Scientist: How does a nanobody grip a surface that mixes acidic helical side chains, exposed hydrophobic groups and a basic patch? The target is a virulence factor domain-containing protein.

Target sequence: MAEITVVYWRDIPAQVIVGKGRRGSKAVLPERFEQAIDRCAMKIGAKDSDAYLSEWRKVPSGTAEGDPDAVAKETAERLDSEHGPDVIRVLIANDGWAKSA

Starting nanobody: DVQLVESGGGLVQAGGSLRLSCAASGFTGNLVAMYWGRQAPGKGREWVSGIRRSSGATAYASSVKGRFTISRDNAKNTLYLQMNNLKPEDTALYYCARFIVDLDYLSGKYYWGQGTQVTVSS

In silico complex, binder last:
């Protein structure tokens, strides 16, 4: 069983890590996710790196059996499919946050 | 091993133009943003302009907006600043910078160049 971790900036996913340590298997989401993060981060101001950095978070996202590289890729593909153009547009409009009350 | 080298500065008359370049080498990691800053004689450092690496989104200090344009050439690892309608108050040492993030530790680091002098005479 390997641990799955998803790296987010606010509520926008950026990377999947399977396993522990720096040698865990990684899968990076498509570039449009980083582009969305960049658009939201501009509102914080390019000069406030501490505020930008504080929005990064690692989220435990369960465990899986099997090849860690395959699990990372499959997890990234699932996140990609869950975040179509409409979802990304809403996240950008809400400054990187999922819509909530 | 990491290096940022600015060029393109010089002496120019008010109303003139200059184009600054910043060549980067030896960098690894997640480049997030690139910046121009400046320091006028006897003053603190002022942020001038920034560009996000992935989206290309740009921002400018109010003092230069409409006159300066930041751009990049990712293939050449080079950042540019086109400066038009230069004024004496733009006289400064101009620095480029890179902001690199390590997602394993959720930490970041700035790297700065040595700077290139821009002098605007009236």
């Amino acid at each position: 069983m390997a641990e799955i971790t998803v790296v987010y900036w606010r509520d926008i996913p950026a990377q999947v890590i399977v396993g522990k340590g720096r040698r865990g298997s990684k899968a990076v989401l498509p570039e449009r996710f980083e582009q969305a993060i960049d658009r939201c981060a501009m509102k914080i101001g390019a000069k406030d790196s501490d505020a930008y950095l504080s929005e990064w978070r690692k989220v435990p996202s369960g465990t899986a059996e099997g090849d860690p590289d395959a699990v990372a890729k499959e997890t990234a593909e699932r996140l990609d499919s869950e975040h179509g153009p409409d979802v990304i547009r809403v996240l950008i409009a809400n400054d990187g946050w999922a819509k909530s009350a | 091993d990491v290096q940022l080298v600015e060029s393109g500065g010089g002496l120019v008359q008010a109303g003139g133009s200059l184009r600054l370049s910043c060549a980067a080498s030896g960098f690894t990691g997640n480049l997030v943003a690139m910046y121009w800053g400046r320091q006028a004689p006897g003053k603190g450092r002022e942020w001038v302009s920034g560009i996000r690496r992935s989206s290309g989104a740009t921002a400018y200090a109010s003092s230069v907006k409409g006159r300066f344009t930041i751009s990049r050439d990712n293939a050449k690892n080079t950042l540019y600043l086109q400066m038009n309608n230069l004024k004496p108050e733009d006289t400064a040492l101009y620095y480029c910078a890179r902001f690199i993030v390590d997602l394993d530790y959720l930490s970041g680091k700035y790297y700065w160049g040595q700077g290139t002098q821009v002098t605007v005479s009236s």

Colleague: It has to cover the greasy parts while finding partners for the charges it removes from water. All structures and binding effects here are a model's predictions, presumably reasonable guesses, rather than measurements. Numbering runs sequentially along each chain, not by an antibody scheme.

Scientist: Each step modifies the incumbent, the best binder so far. Take p.Tyr35Ala/p.Arg52Ile/p.Val101Trp. Tyr35 in CDR1 hydrogen-bonds to the target's Ala46 backbone, Arg52 in CDR2 pairs with target Asp38, and Val101 in CDR3 touches target Leu53. Is this variant a stronger binder?

Colleague: No, it is predicted to be weaker. No reliable bound arrangement emerges, and the three substitutions cannot be judged separately.

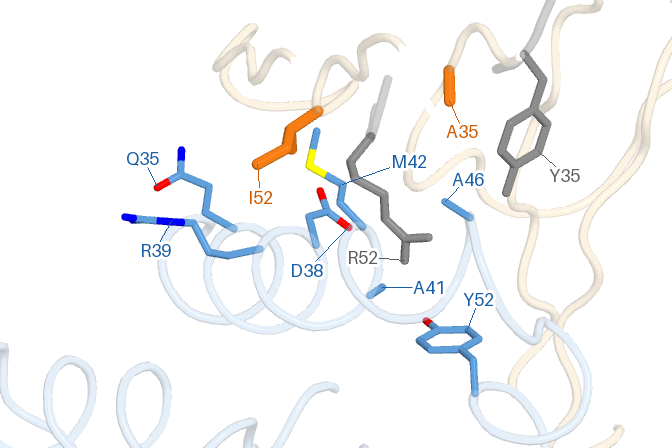
Binder substitutions p.Tyr35Ala/p.Arg52Ile, old side chains gray and new ones orange, with target residues including Asp38, Met42 and Ala46 in blue. Only one of the repeated predictions is pictured each time, with dashes for its possible hydrogen bonds; the text follows the consensus of the predictions, so the two can differ.

Scientist: Besides its salt bridge, Arg52 lies against target Met42. Does p.Arg52Val alone make a weaker binder?

Colleague: Yes, weaker in the model, with no dependable placement. Valine has neither arginine's charge nor its reach, so it probably leaves target Asp38 short of a partner.

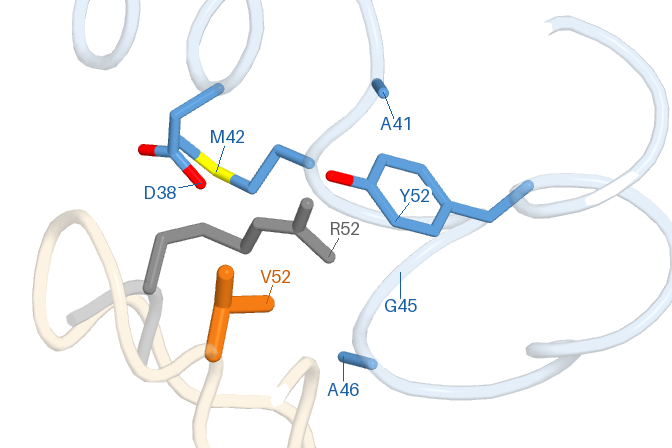
Binder p.Arg52Val with target Asp38, Met42 and Tyr52.

Scientist: Ala59 in CDR2 only grazes target Met42. Does p.Ala59Leu reduce affinity?

Colleague: Yes, it reduces predicted affinity, so the starting design remains the incumbent. Leucine may crowd the interface edge, but the complex is too uncertain to show that.

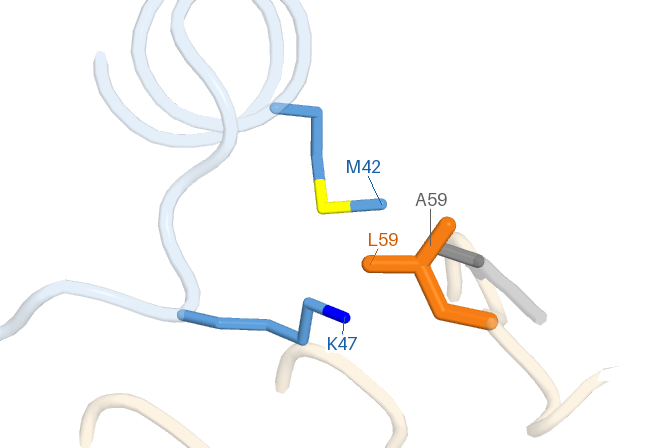
Binder p.Ala59Leu with target Met42 and Lys47.

Scientist: Ser55 in CDR2 rests on target Gln35 and Asp38, hydrogen-bonding to the latter through its backbone. How would you characterise p.Ser55Thr?

Colleague: Favourable: predicted binding improves greatly, and this becomes the incumbent. Thr55 keeps both neighbours and bonds to Asp38 through its side chain. Its added methyl may fill space and orient the hydroxyl. Binder Ser54 switches its backbone bond from target Asp38 to Gln35, and binder Leu103 reaches target Gln15, while binder Trp47 and Tyr110 leave target Lys47 and Ser49, respectively.

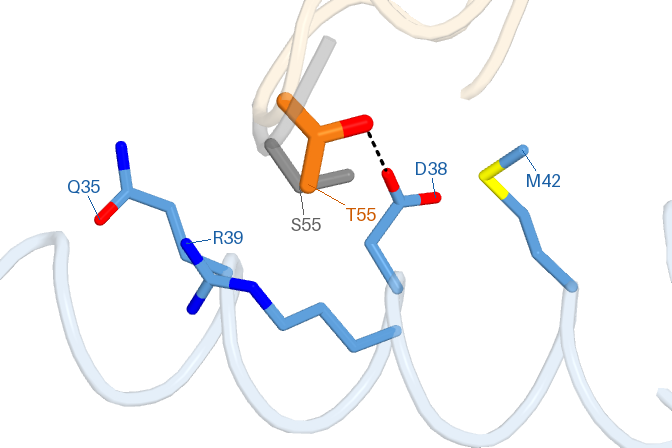
Binder p.Ser55Thr with target Gln35, Asp38 and Met42.

Scientist: Next door, Ser54 has that backbone bond and sits against target Glu34 and Gln35. Is p.Ser54Thr stronger than the incumbent?

Colleague: No, it is modelled as weaker. Thr54 hydrogen-bonds to target Asp38, but the Gln35 bond goes, as does a salt bridge from binder Asp104 to target Arg22. A branched side chain here may disturb how the binder seats.

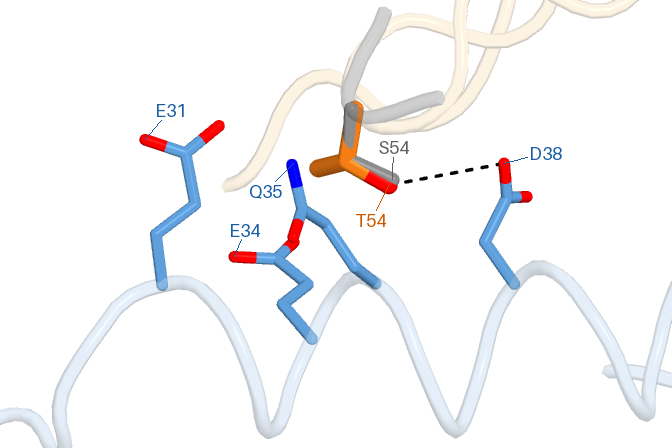
Binder p.Ser54Thr with target Glu34, Gln35 and Asp38.

Scientist: Consider p.Ser54His/p.Thr55Arg/p.Asp104Gln. Ser54 and Thr55 bond to the target helix, while Asp104 in CDR3 pairs with target Arg22 and Lys26. Does this weaken the binder?

Colleague: Yes, it is predicted to be far weaker, without a trustworthy complex. Bulk against the helix and loss of the negative charge could both contribute.

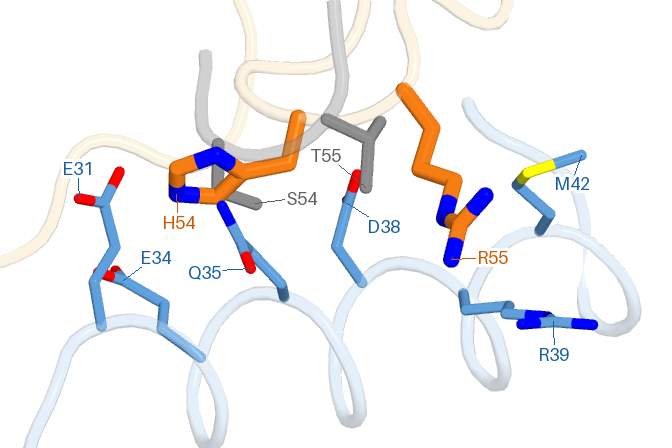
Binder p.Ser54His/p.Thr55Arg with target Glu34, Gln35, Asp38 and Arg39.

Scientist: Does p.Thr55Lys by itself, replacing the residue that bonds to target Asp38, reduce affinity?

Colleague: Yes, computed affinity falls sharply, and the binder finds no convincing position. Lysine might seem suited to an aspartate, but it is probably too long here, and target Arg39 nearby could repel it.

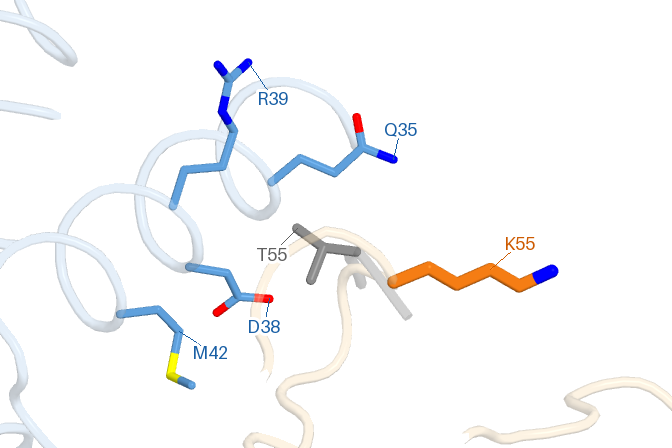
Binder p.Thr55Lys with target Asp38, Arg39 and Met42.

Scientist: Characterise p.Ser54His alone, where serine meets target Glu34 and Gln35.

Colleague: Unfavourable: predicted binding suffers badly. There is no reliable geometry to inspect, but together with the threonine result, this suggests little room beside the helix.

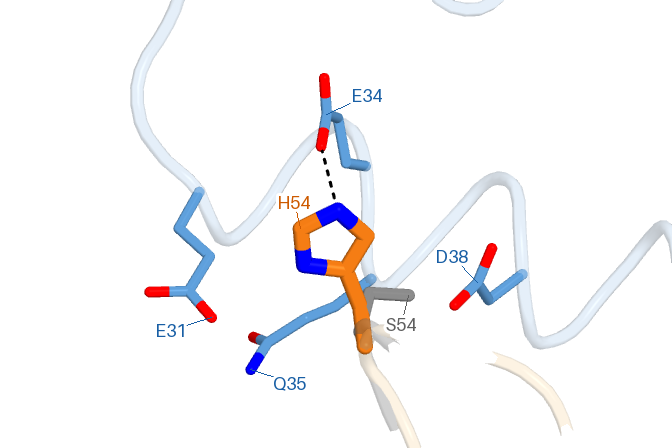
Binder p.Ser54His with target Glu31, Glu34 and Gln35.

Scientist: Now p.Val32Thr/p.Arg52Lys/p.Asp102Asn. Val32 in CDR1 touches target Tyr52, binder Arg52 pairs with target Asp38, and Asp102 in CDR3 pairs with target Arg22. Is this variant stronger?

Colleague: No, far weaker by prediction, with its placement unresolved. The substitutions look conservative, yet they make a greasy contact polar, shorten a cation and remove a charge. Any could be responsible.

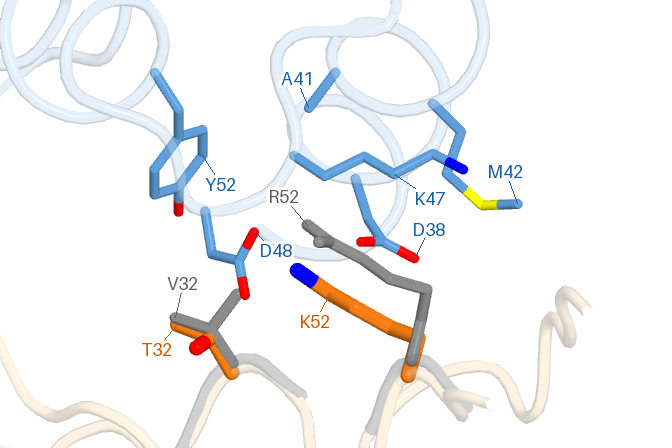
Binder p.Val32Thr/p.Arg52Lys, laid onto the earlier design's pose, with target Asp38, Met42 and Tyr52.

Scientist: Val101 now just brushes target Tyr52, Leu53 and Trp56. Does p.Val101Met make the binder weaker?

Colleague: Yes, much weaker in the model. Methionine does settle against Leu53 and Trp56, but binder Asp102 and Asp104 both lose their salt bridges to target Arg22. The longer side chain may gain its packing by displacing CDR3.

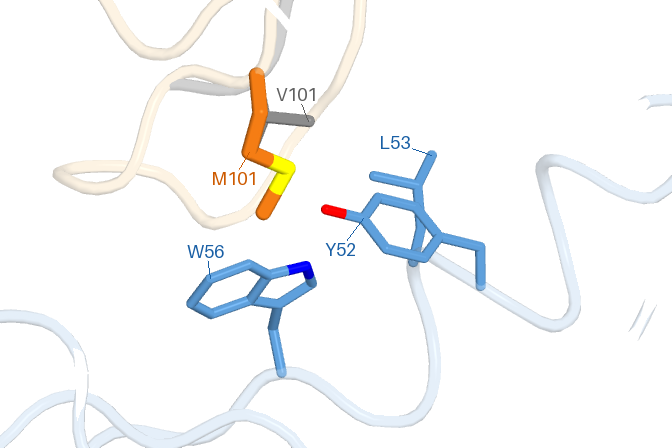
Binder p.Val101Met with target Tyr52, Leu53 and Trp56.

Scientist: Take p.Tyr35Lys/p.Ser54Ala/p.Ser107Thr. In the incumbent, Tyr35 hydrogen-bonds to target Asp48, Ser54 lies on target Glu34 and Gln35, and Ser107 in CDR3 skims target Leu53. Does this reduce affinity?

Colleague: No, it raises predicted affinity, and all three carry forward. Ala54 keeps the backbone bond to target Gln35 and adds contact with Asp38. Lys35 has no consistent partner, and Thr107 remains marginal. Alanine fits the apparent preference for smallness at 54, though this step cannot assign it the credit.

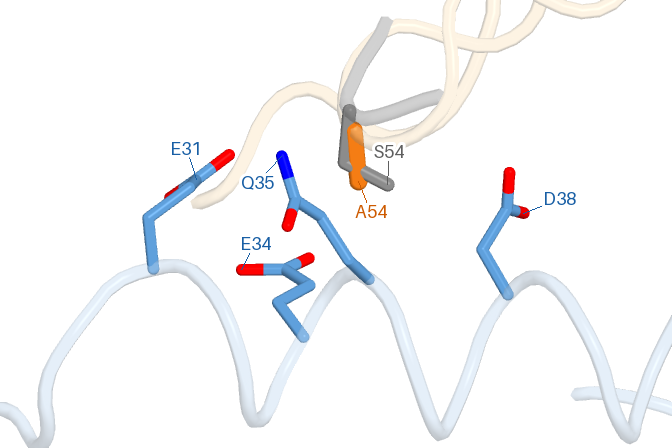
Binder p.Ser54Ala with target Glu34, Gln35 and Asp38.

Scientist: Thr55 now touches target Gln35 and Met42 as well as bonding to Asp38. What is the effect of p.Thr55Phe?

Colleague: Unfavourable: modelled binding suffers. The ring meets target Asp38 and Arg39 but leaves Gln35 and Met42, and only the backbone bonds to Asp38. Threonine's compact shape and hydroxyl seem the better match.

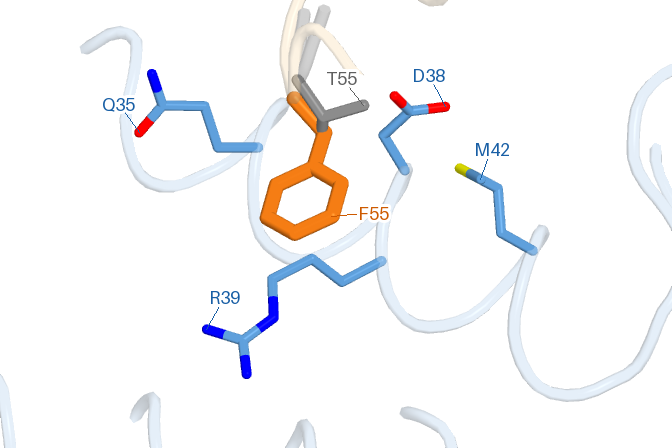
Binder p.Thr55Phe with target Gln35, Asp38, Arg39 and Met42.

Scientist: Next is p.Arg53Asn/p.Ala57Ser/p.Asp104Asn. In CDR2, Arg53 pairs with target Glu31 and Glu34, and Ala57 touches target Met42. Asp104 bridges target Arg22 and Lys26. Is this stronger than the incumbent?

Colleague: No, it is expected to be weaker. Ser57 keeps its contact, but Asn53 scarcely reaches target Asp38, and Asn104 retains only a backbone bond to target Lys58. Losing salt bridges on both loops is the likely cost, although their shares are unknown.

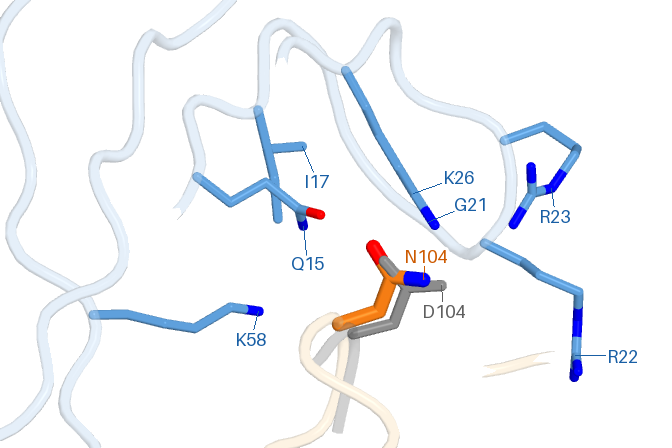
Binder p.Asp104Asn with target Arg22, Lys26 and Lys58.

Scientist: Phe99 in CDR3 nestles against target Ser49, Tyr52 and Leu53. Does p.Phe99Asn weaken binding?

Colleague: Yes, the predicted loss is large. Asn99 makes no lasting contact, the binder shifts, and its Thr55 leaves target Gln35. A small amide presumably cannot cover this hydrophobic patch as the ring does.

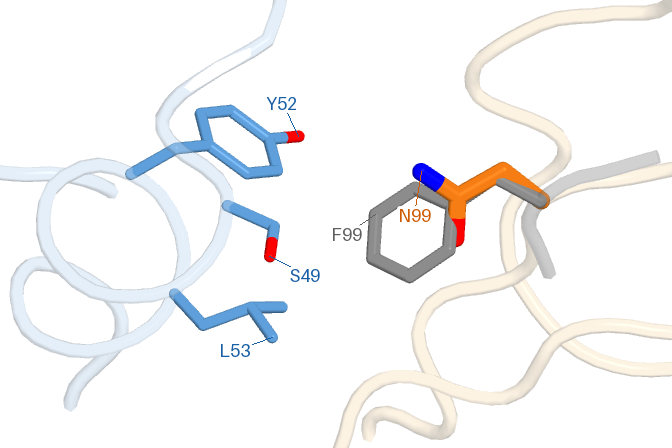
Binder p.Phe99Asn with target Ser49, Tyr52 and Leu53.

Scientist: Consider p.Val32Pro/p.Thr55Ser/p.Asp104Glu. Val32 touches target Tyr52, Thr55 spans target Gln35, Asp38 and Met42, and Asp104 holds target Arg22 and Lys26. Does affinity fall?

Colleague: Yes, computed affinity falls. Pro32 keeps its contact, while Ser55 holds only Asp38. Glu104 bonds to the target's Gly21 backbone and loses its salt bridges, suggesting that length matters alongside charge. Binder Ala54 also loses its backbone bond, and new contacts with target Val7 and Ser49 apparently do not compensate. No single substitution can be blamed.

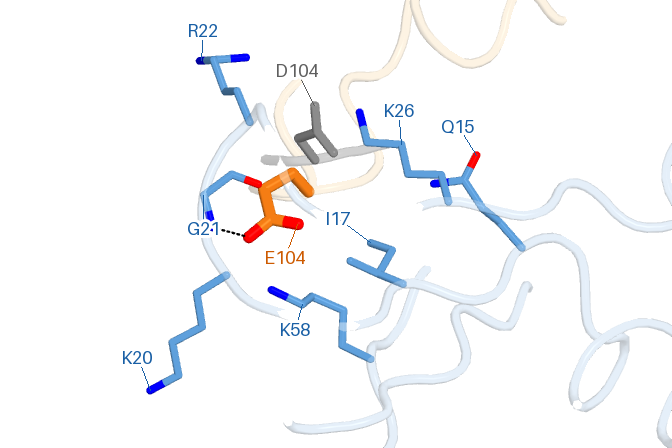
Binder p.Asp104Glu with target Gly21, Arg22 and Lys26.

Scientist: Leu103 in CDR3 lies on the target's strand residues Gln15 and Trp56. Characterise p.Leu103Val.

Colleague: Strongly unfavourable for predicted binding, with no credible docking. Valine is still hydrophobic, but being shorter and branched nearer the backbone, it probably cannot fill the same space.

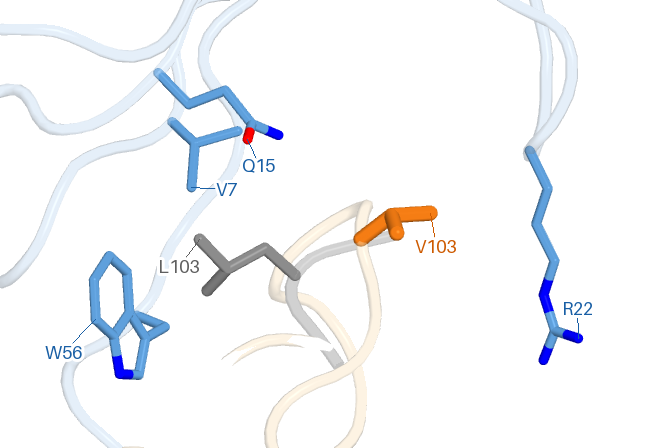
Binder p.Leu103Val with target Val7, Gln15 and Trp56.

Scientist: Asn30 in CDR1 hydrogen-bonds to target Glu34. Is the p.Asn30Leu variant a stronger binder?

Colleague: Yes, it is predicted to be stronger and becomes the incumbent. Leu30 gives up the hydrogen bond and rests against target Glu34 and Trp56. Covering tryptophan may be worth more than a polar bond for which water competes.

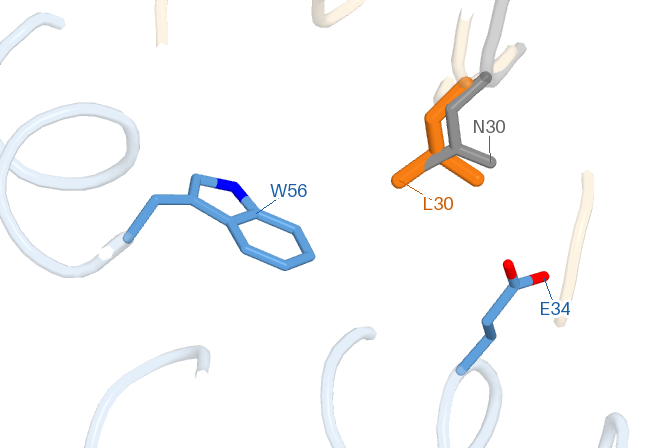
Binder p.Asn30Leu with target Glu34 and Trp56.

Scientist: Which design ranks highest overall?

Colleague: The one carrying p.Asn30Leu/p.Tyr35Lys/p.Ser54Ala/p.Ser55Thr/p.Ser107Thr. Its predicted binding is far better than the starting design's, and its interface is modelled with confidence.

Final sequence: DVQLVESGGGLVQAGGSLRLSCAASGFTGLLVAMKWGRQAPGKGREWVSGIRRATGATAYASSVKGRFTISRDNAKNTLYLQMNNLKPEDTALYYCARFIVDLDYLTGKYYWGQGTQVTVSS

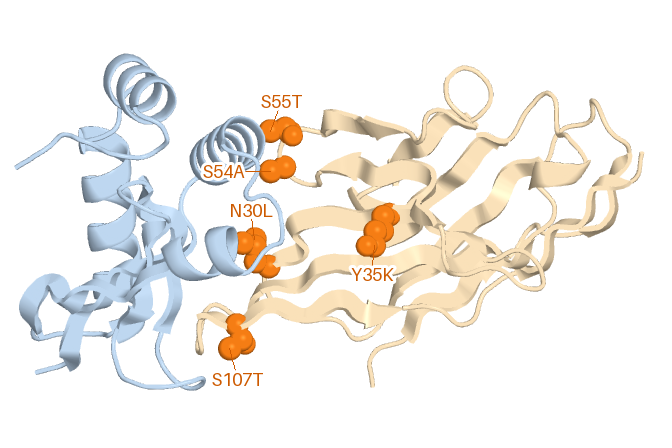
The whole final complex, target pale blue and binder pale orange, with side chains that differ from the start as orange spheres.

Scientist: So what does this target want from a binder?

Colleague: Along the acidic helix, the predictions favour a CDR2 with long cations beside compact residues. That means Arg52 for target Asp38, Arg53 for target Glu31 and Glu34, a small residue such as alanine at 54, and threonine at 55 to combine packing with a hydrogen bond.

On the hydrophobic surface, they favour binder Phe99 against target Tyr52 and Leu53, with binder Leu30, Val101 and Leu103 around target Trp56. Binder Leu106 joins them, though no step varies it. At the basic patch, they favour binder Asp102 and Asp104 facing target Arg22, with Asp104 also reaching Lys26. Those aspartates and Arg53 change only in combinations, so their individual importance is less certain.

The predictions argue against bulk at binder positions 54, 55, 59 and 101, shorter side chains at 52, 99 and 103, and new contacts that come at the expense of the CDR3 salt bridges.